# Designing a minibinder against a gammaproteobacterial tail protein

The target was a tail protein from Gammaproteobacteria, possibly a single domain of it.

Target sequence: MNQLKALTSYLLERKLVPAEQLHAGAQQLDLQLAWTQTELGLHMGNLRYRALFDLDDYSGHPGRLMALAGSWLEAKDPGRHLFALPAPTLTVKQKVPGSDLLDVSLALEFVEPLYLTEDAAGEIEVFGKTWSFQPHDLWVAEQGDVVVQGSTLP

Starting binder sequence: SEELLRKVQNDALTLVHEYVYSPEKFAKGLAELLRYARENGMSDKEAEDFGKLVTKVYIKMVKANQ

Backbone model:
């Protein structure tokens, strides 16, 4: 889920909230199998998923978050335009009546290709060959839980 | 049909990623994909419009990888 990871890193770089107040995760994972050999490896299929980004105690304007996310999508996720993806949505809750602090949830969908690499030591056997998943240690995070192995995301 | 559109959209995504560094191979792959789409019931106008969309996405993908 490269796009989830990349947008998470971007939002952290913008320092919208402290890192412990940003929770990113994926749900509703759908893998449309294709099994096509390509120059990038074996295209196993396209992964479609719903990404959620929760910002606790957000003090900024909700429109700023949407502008940052929207501009990132235009620059870094042009493949989304090949699909009829739902528009990103923003849910805003005032944490306490009269408070300037908001609990904000950004929801959007991504579609990205998954590839297998031919690897004699791999665990995946199909089409008379052995393959491995690359990158080996990417993880699916649910809301509030991000697990990274081999590379560190805070 | 929905099945055809879904397959063509997915294959187009693969083309723009696979050939991000090879415009010639992208062009050949797209031509083959649009031929497949027409052979399976996509109108000439739909295929032309989709080809323009895929090309615009490809150009943006190439820029994003520079």
């Amino acid at each position: 889920m490269n796009q989830l990871k990349a947008l998470t890193s971007y939002l952290l770089e913008r320092k919208l909230v402290p890192a412990e107040q940003l929770h990113a995760g994926a749900q509703q994972l759908d893998l449309q199998l294709a099994w096509t050999q390509t120059e990038l490896g074996l295209h196993m299929g396209n992964l479609r998923y719903r990404a959620l980004f929760d910002l606790d105690d957000y003090s900024g304007h909700p429109g700023r978050l949407m502008a940052l996310a929207g501009s990132w999508l235009e620059a870094k996720d042009p493949g989304r335009h090949l699909f009829a993806l739902p528009a990103p949505t923003l849910t805003v809750k005032q944490k306490v009546p009269g408070s300037d602090l908001l609990d904000v949830s950004l929801a959007l969908e991504f579609v990205e290709p998954l590839y297998l690499t031919e690897d004699a030591a791999g665990e995946i056997e199909v089409f008379g060959k052995t393959w491995s998943f690359q990158p080996h240690d990417l993880w699916v995070a649910e809301q509030g839980d991000v697990v990274v192995q081999g590379s560190t995301l805070p | 049909s929905e099945e055809l559109l879904r397959k063509v959209q997915n294959d187009a995504l693969t083309l723009v990623h696979e050939y991000v560094y090879s415009p010639e191979k992208f062009a050949k792959g797209l031509a083959e994909l649009l031929r497949y789409a027409r052979e399976n019931g996509m109108s000439d106008k739909e295929a032309e419009d989709f080809g323009k969309l895929v090309t615009k996405v490809y150009i943006k993908m190439v820029k994003a990888n520079q």

Nothing was tested at the bench, so all structures and effects on binding described here are a model's predictions.

1. L13I, in the binder's first helix, was predicted to weaken binding. Leu13 had packed against the target's Gly79, Leu82, Phe83, Val111, Glu112 and Pro113, whereas isoleucine reached only the first three. The two residues are equally large, so branching closer to the backbone probably suited the site less well. The starting design remained the parent sequence.

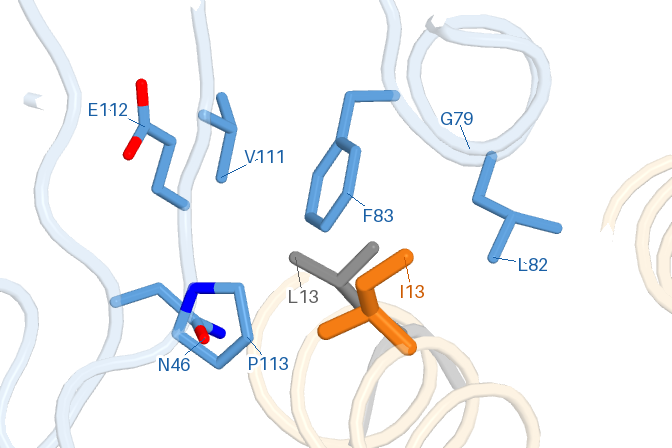
L13I is shown among target residues including Leu82, Phe83 and Val111, with the old side chain gray, the new one orange and the target's residues blue. Dashes in these pictures mark polar contacts in a single prediction; the description keeps to bonds found in a majority of the models.

2. By the model, L53R in the third helix made the binder less likely to bind, and it was not kept. Leucine had rested against the target's His81 and Leu82, which arginine only grazed. A flexible, charged side chain seemed a poor substitute on this largely nonpolar patch.

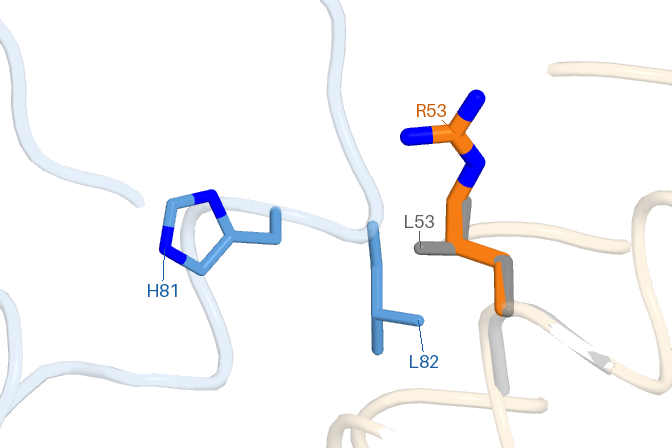
L53R is shown beside the target's His81 and Leu82.

3. N10E and H17Y in the first helix, with S22N in the following loop, were predicted to be helpful, and this variant became the parent sequence. Glu10 kept a backbone hydrogen bond to the target's Asn46, gave up asparagine's other contacts there and packed on target Phe83. Tyr17 lay against target Pro113, as histidine had, and position 22 made no lasting contact in either form. The binder's Leu13 gained Asn46 but lost Glu112 and Pro113. No single mutation could be credited.

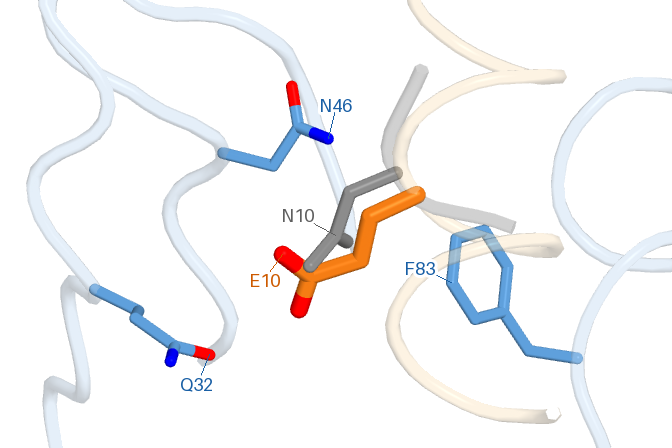
N10E is shown with the target's Gln32, Asn46 and Phe83.

4. Combining Q9W and L13V in the first helix with K60I in the third was predicted to be very harmful. The model could not place this variant reliably, and it was discarded. In the parent sequence, Gln9 had hydrogen-bonded to the backbone of target Leu82, Leu13 had lain against Leu82 and Phe83, and Lys60 had formed a salt bridge with target Glu74. Valine's shorter reach and the missing positive charge were plausible causes, but the effects could not be separated.

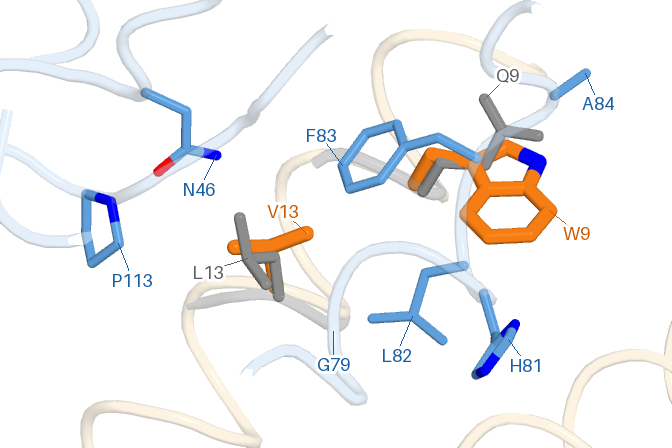
L13V and Q9W are shown near the target's Leu82, Phe83 and Pro113, with the variant laid onto the earlier design's pose.

5. With L13N alone, the binder was far less likely to bind, by the model, and the parent sequence stood. No dependable pose emerged. Leucine had packed on the target's Asn46, Gly79, Leu82, Phe83 and Val111, and a polar amide would presumably shed water among these mostly nonpolar groups for little return.

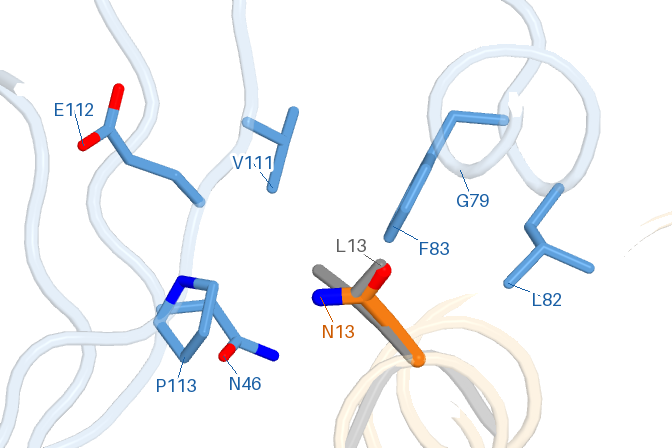
L13N is shown near the target's Asn46, Leu82, Phe83 and Val111, with the variant laid onto the earlier design's pose.

6. Y17R was predicted to weaken binding greatly and was dropped. Tyrosine had packed on the target's Pro113, but with arginine the complex could not be modelled with confidence. Aromatic faces stack well on proline rings, which may explain why a flexible cation served poorly.

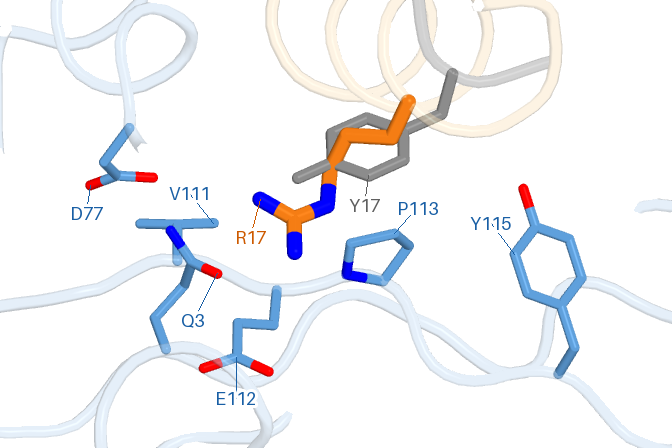
Y17R is shown with target residues including Glu112, Pro113 and Tyr115.

7. The variant carrying D11E and T14E in the first helix and V57S in the third was much less likely to bind, by the model, and was rejected. Its pose was uncertain. Asp11 had made no persistent contact, while Thr14 had packed on target His43 and Val57 on target Pro78 and Leu82. Serine's smaller, polar side chain may have spoiled that packing, although the added charge at position 14 could also have contributed.

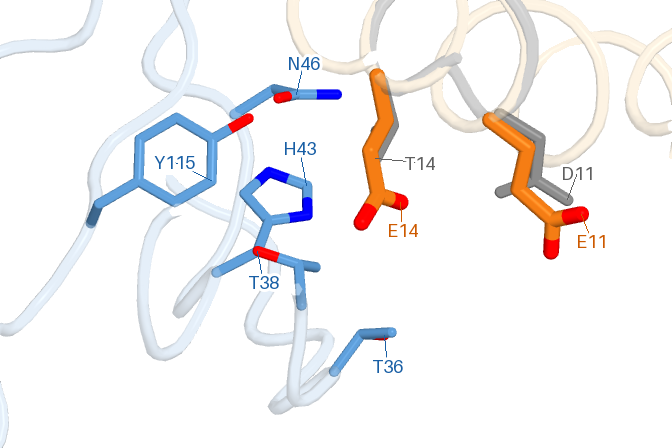
T14E and D11E are shown near the target's Thr38, His43 and Asn46.

8. Q9Y was predicted to be harmless but no improvement, so glutamine stayed. Tyrosine packed on target Leu82, replacing a hydrogen bond to that residue's backbone and a contact with Phe83. Elsewhere, the binder's Glu18 and Ala64 gained contacts with target Leu40 and Lys76, respectively, while its Val54 lost Leu82. The gains and losses apparently balanced.

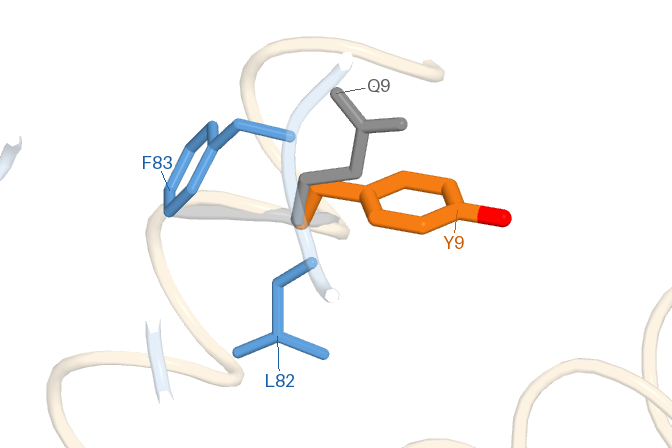
Q9Y is shown beside the target's Leu82 and Phe83, with the old binder laid onto the new pose.

9. The model predicted that L53P would weaken binding severely, and it was not adopted. Leucine had packed on the target's His81 and Leu82, whereas the proline variant had no trustworthy pose. Proline lacks a backbone amide hydrogen, so it may have distorted the third helix as well as removing that packing.

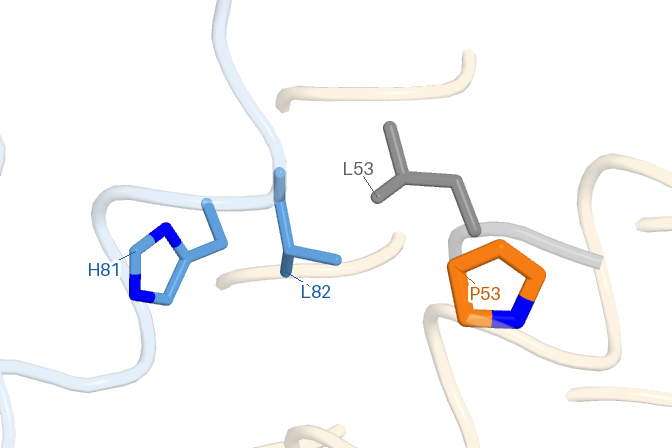
L53P is shown with the target's His81 and Leu82.

10. L53S was predicted to be very harmful, leaving the parent sequence unchanged. Serine held neither of leucine's contacts with target His81 and Leu82, although Lys25, in the binder's second helix, gained packing on target Glu39. Since serine distorts a helix much less than proline does, the result suggested that leucine's nonpolar bulk itself mattered.

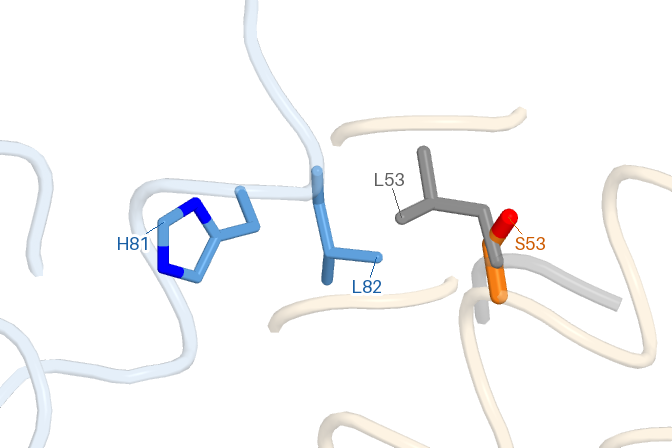
L53S is shown next to the target's His81 and Leu82.

11. F50W, in the third helix, was predicted to strengthen binding greatly and was carried into the parent sequence. Phenylalanine had only brushed the target's Leu82, and the larger indole ring packed against it, probably covering this hydrophobic side chain more fully. The binder's Glu18 and Lys25 also gained packing on target Leu40 and Glu39, respectively, while its Leu53 lost His81.

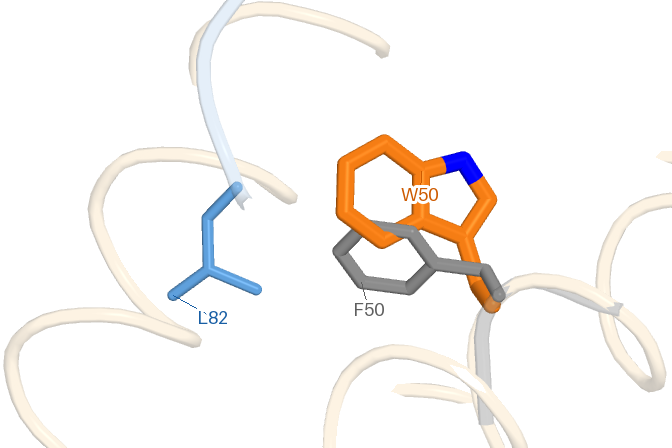
F50W is shown beside the target's Leu82, with the old binder laid onto the new pose.

12. E18F, in the first helix, left the binder less likely to bind, by the model, and was set aside. Phenylalanine kept glutamate's packing on target Thr38 and Leu40 and added Tyr115, but could not hydrogen-bond to the backbone of Glu39. The binder's Glu10 also lost its backbone hydrogen bond to target Asn46. The extra packing apparently did not repay these polar losses.

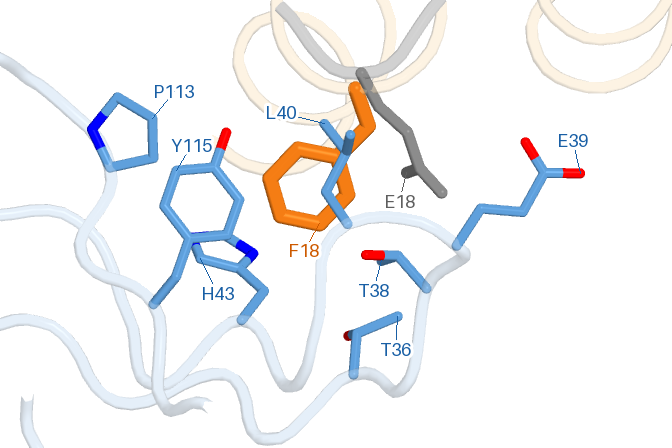
E18F is shown among target residues including Thr38, Glu39, Leu40 and Tyr115.

13. A large weakening of binding was predicted for Y17K, and tyrosine was retained. In this parent sequence, Tyr17 had touched the target's Pro113 and Trp139, while lysine reached only Pro113. The binder's Glu10 and Leu13 both lost their contacts with target Asn46, although its Arg6 gained one with Gln32. As with arginine, a charged chain seemed unable to stand in for the ring.

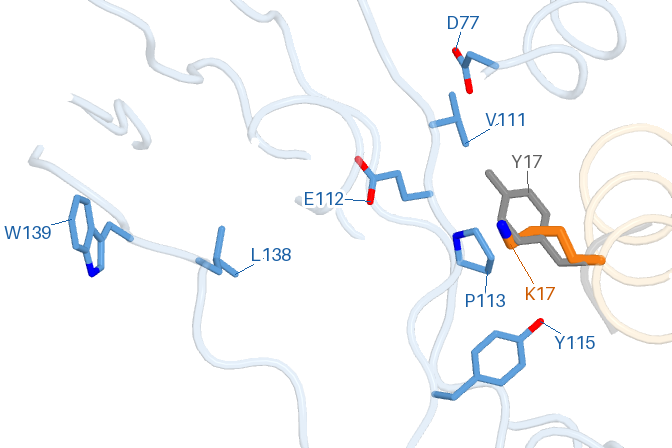
Y17K is shown with target residues including Pro113, Tyr115 and Trp139.

14. Together, E18R, V20P in the loop after the first helix, and L53A were predicted to be very harmful and were discarded. The model found no convincing arrangement for the complex. Glu18 had hydrogen-bonded to the backbone of target Glu39, Leu53 had packed on target Leu82, and Val20 had made no stable contact. Shortening Leu53 fitted the earlier results there, but charge reversal or a stiffened loop could also have been responsible.

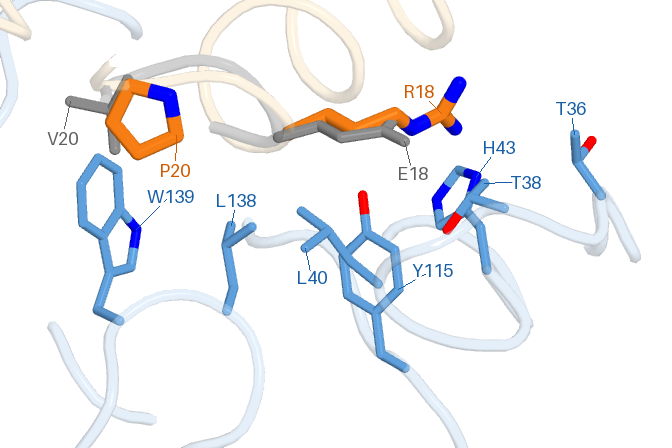
E18R and V20P are shown near the target's Thr38, Leu40 and Tyr115.

15. T14Q made the binder more likely to bind, by the model, and entered the parent sequence. Threonine had packed only on target His43. Glutamine kept that contact, extended to Thr38 and Tyr115, and hydrogen-bonded to Tyr115. Its length and neutral amide appeared to suit these polar and aromatic neighbors, outweighing a lost contact between the binder's Ala12 and target Leu82.

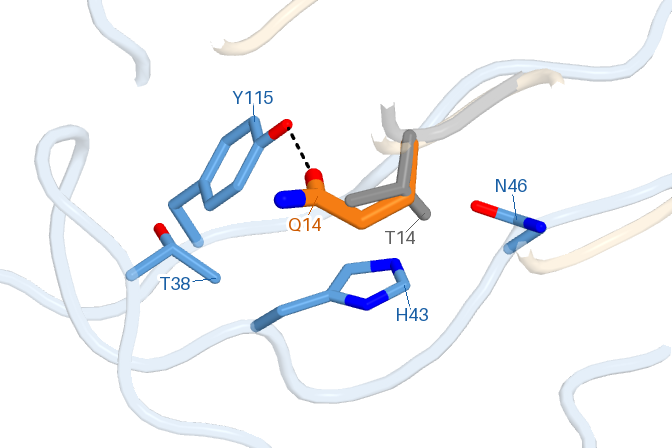
T14Q is shown with the target's Thr38, His43, Asn46 and Tyr115.

16. Q14V and V16S in the first helix, combined with W50F, were predicted to weaken binding sharply and were not kept. Val14 touched only target His43, forfeiting Thr38 and the bond to Tyr115, and Phe50 no longer held target Leu82. Position 16 made no regular contact before or after, and the binder's Leu13 lost target Asn46, Glu112 and Pro113. Two previously helpful side chains had gone at once, so their shares of the loss were unknown.

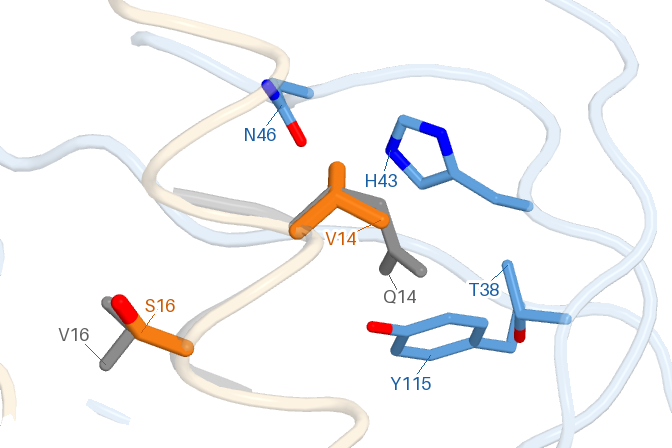
Q14V and V16S are shown near the target's Thr38, His43 and Tyr115.

17. With Y17V, E18L and Y19N, all late in the first helix, the binder was far less likely to bind, by the model, and the parent sequence was retained. Val17 only skimmed target Pro113, where tyrosine had packed. Leu18 kept target Thr38 and Leu40 but lost the backbone hydrogen bond to Glu39, and Asn19 lacked tyrosine's faint contact with Glu39. Removing Glu18's negative charge from beside Glu39 apparently did not offset the combined losses.

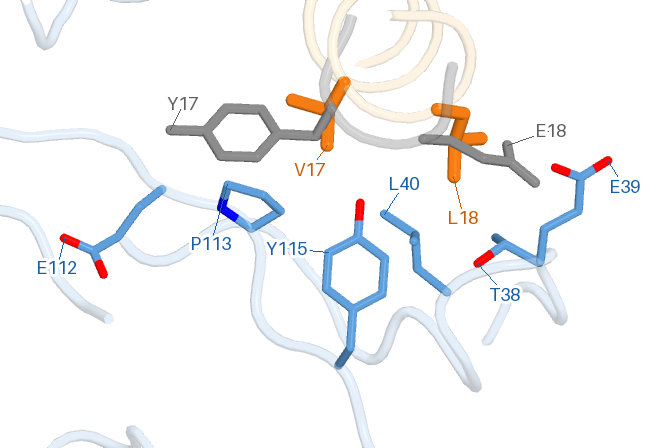
E18L and Y17V are shown among target residues including Glu39, Leu40 and Pro113.

18. L13Q was predicted to be very harmful and was rejected. Glutamine hydrogen-bonded to target Asn46 and still packed on Phe83 and Pro113, but lost Gly79, Leu82, Val111 and Glu112. The binder's Gln9 and Glu10 also lost their hydrogen bonds to the target, although Gln14 gained one to target His43. New polar bonds seemed poor compensation for leucine's hydrophobic fit.

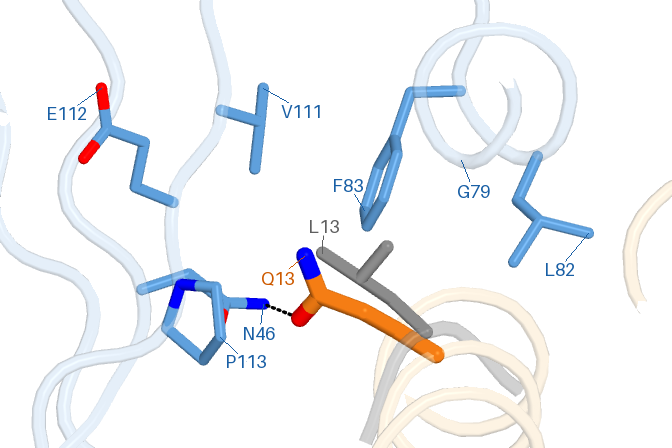
L13Q is shown among target residues including Asn46, Leu82, Phe83 and Pro113.

19. The model rated the combination of A12L and Y19K in the first helix with V54W in the third as much less likely to bind, and it was not adopted. No reliable pose was obtained. Ala12 had lightly touched target Leu82, Val54 had packed on it, and Tyr19 had grazed target Glu39. Two larger side chains may have crowded Leu82 or the binder's own core, but the contacts could not establish the cause.

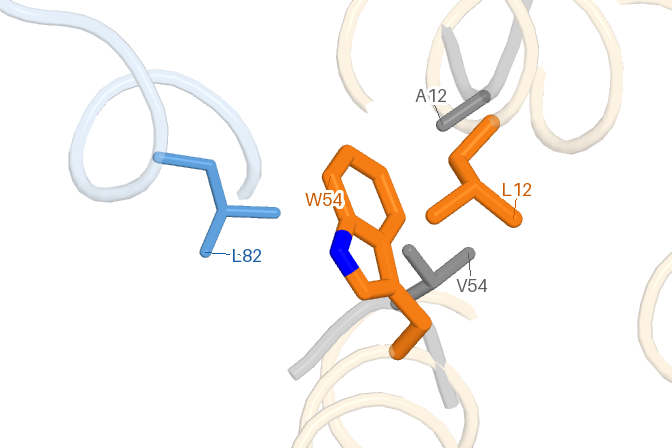
V54W and A12L are shown beside the target's Leu82.

The best design overall was variant 15, which carried N10E, T14Q, H17Y, S22N and F50W. Its interface was modelled with confidence, and it was predicted to be far more likely to bind than the starting design.

Final binder sequence: SEELLRKVQEDALQLVYEYVYNPEKFAKGLAELLRYARENGMSDKEAEDWGKLVTKVYIKMVKANQ

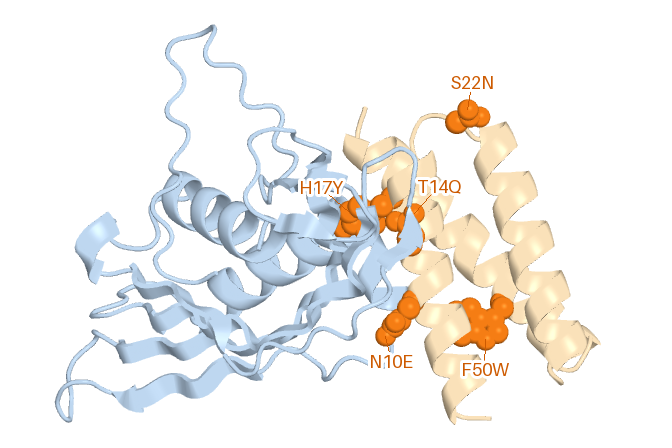
The final complex is shown with the target pale blue, the binder pale orange and the side chains that differ from the start as orange spheres.

The predictions favored a binder that covered the target's hydrophobic surface around Leu82 and Phe83. In the first helix, position 13 called for leucine, with even isoleucine falling short. In the third, tryptophan at 50 and leucine at 53 were preferred against Leu82. Beside them, the binder's Val54, Val57 and Met61 extended the packing over Leu82 and Pro78, and Lys60 paired with target Glu74, although none of these was tested alone.

Further along the first helix, the model favored glutamine at 14 to reach target Tyr115, an aromatic ring at 17 against Pro113, and glutamate at 18 to bond with the backbone of Glu39, which also formed a salt bridge with the binder's Lys25. Position 9 accepted glutamine or tyrosine. The predictions argued against polar residues at 13, small, charged or helix-breaking residues at 53, positive charges at 17, and trading the hydrogen bond at 18 for hydrophobic bulk.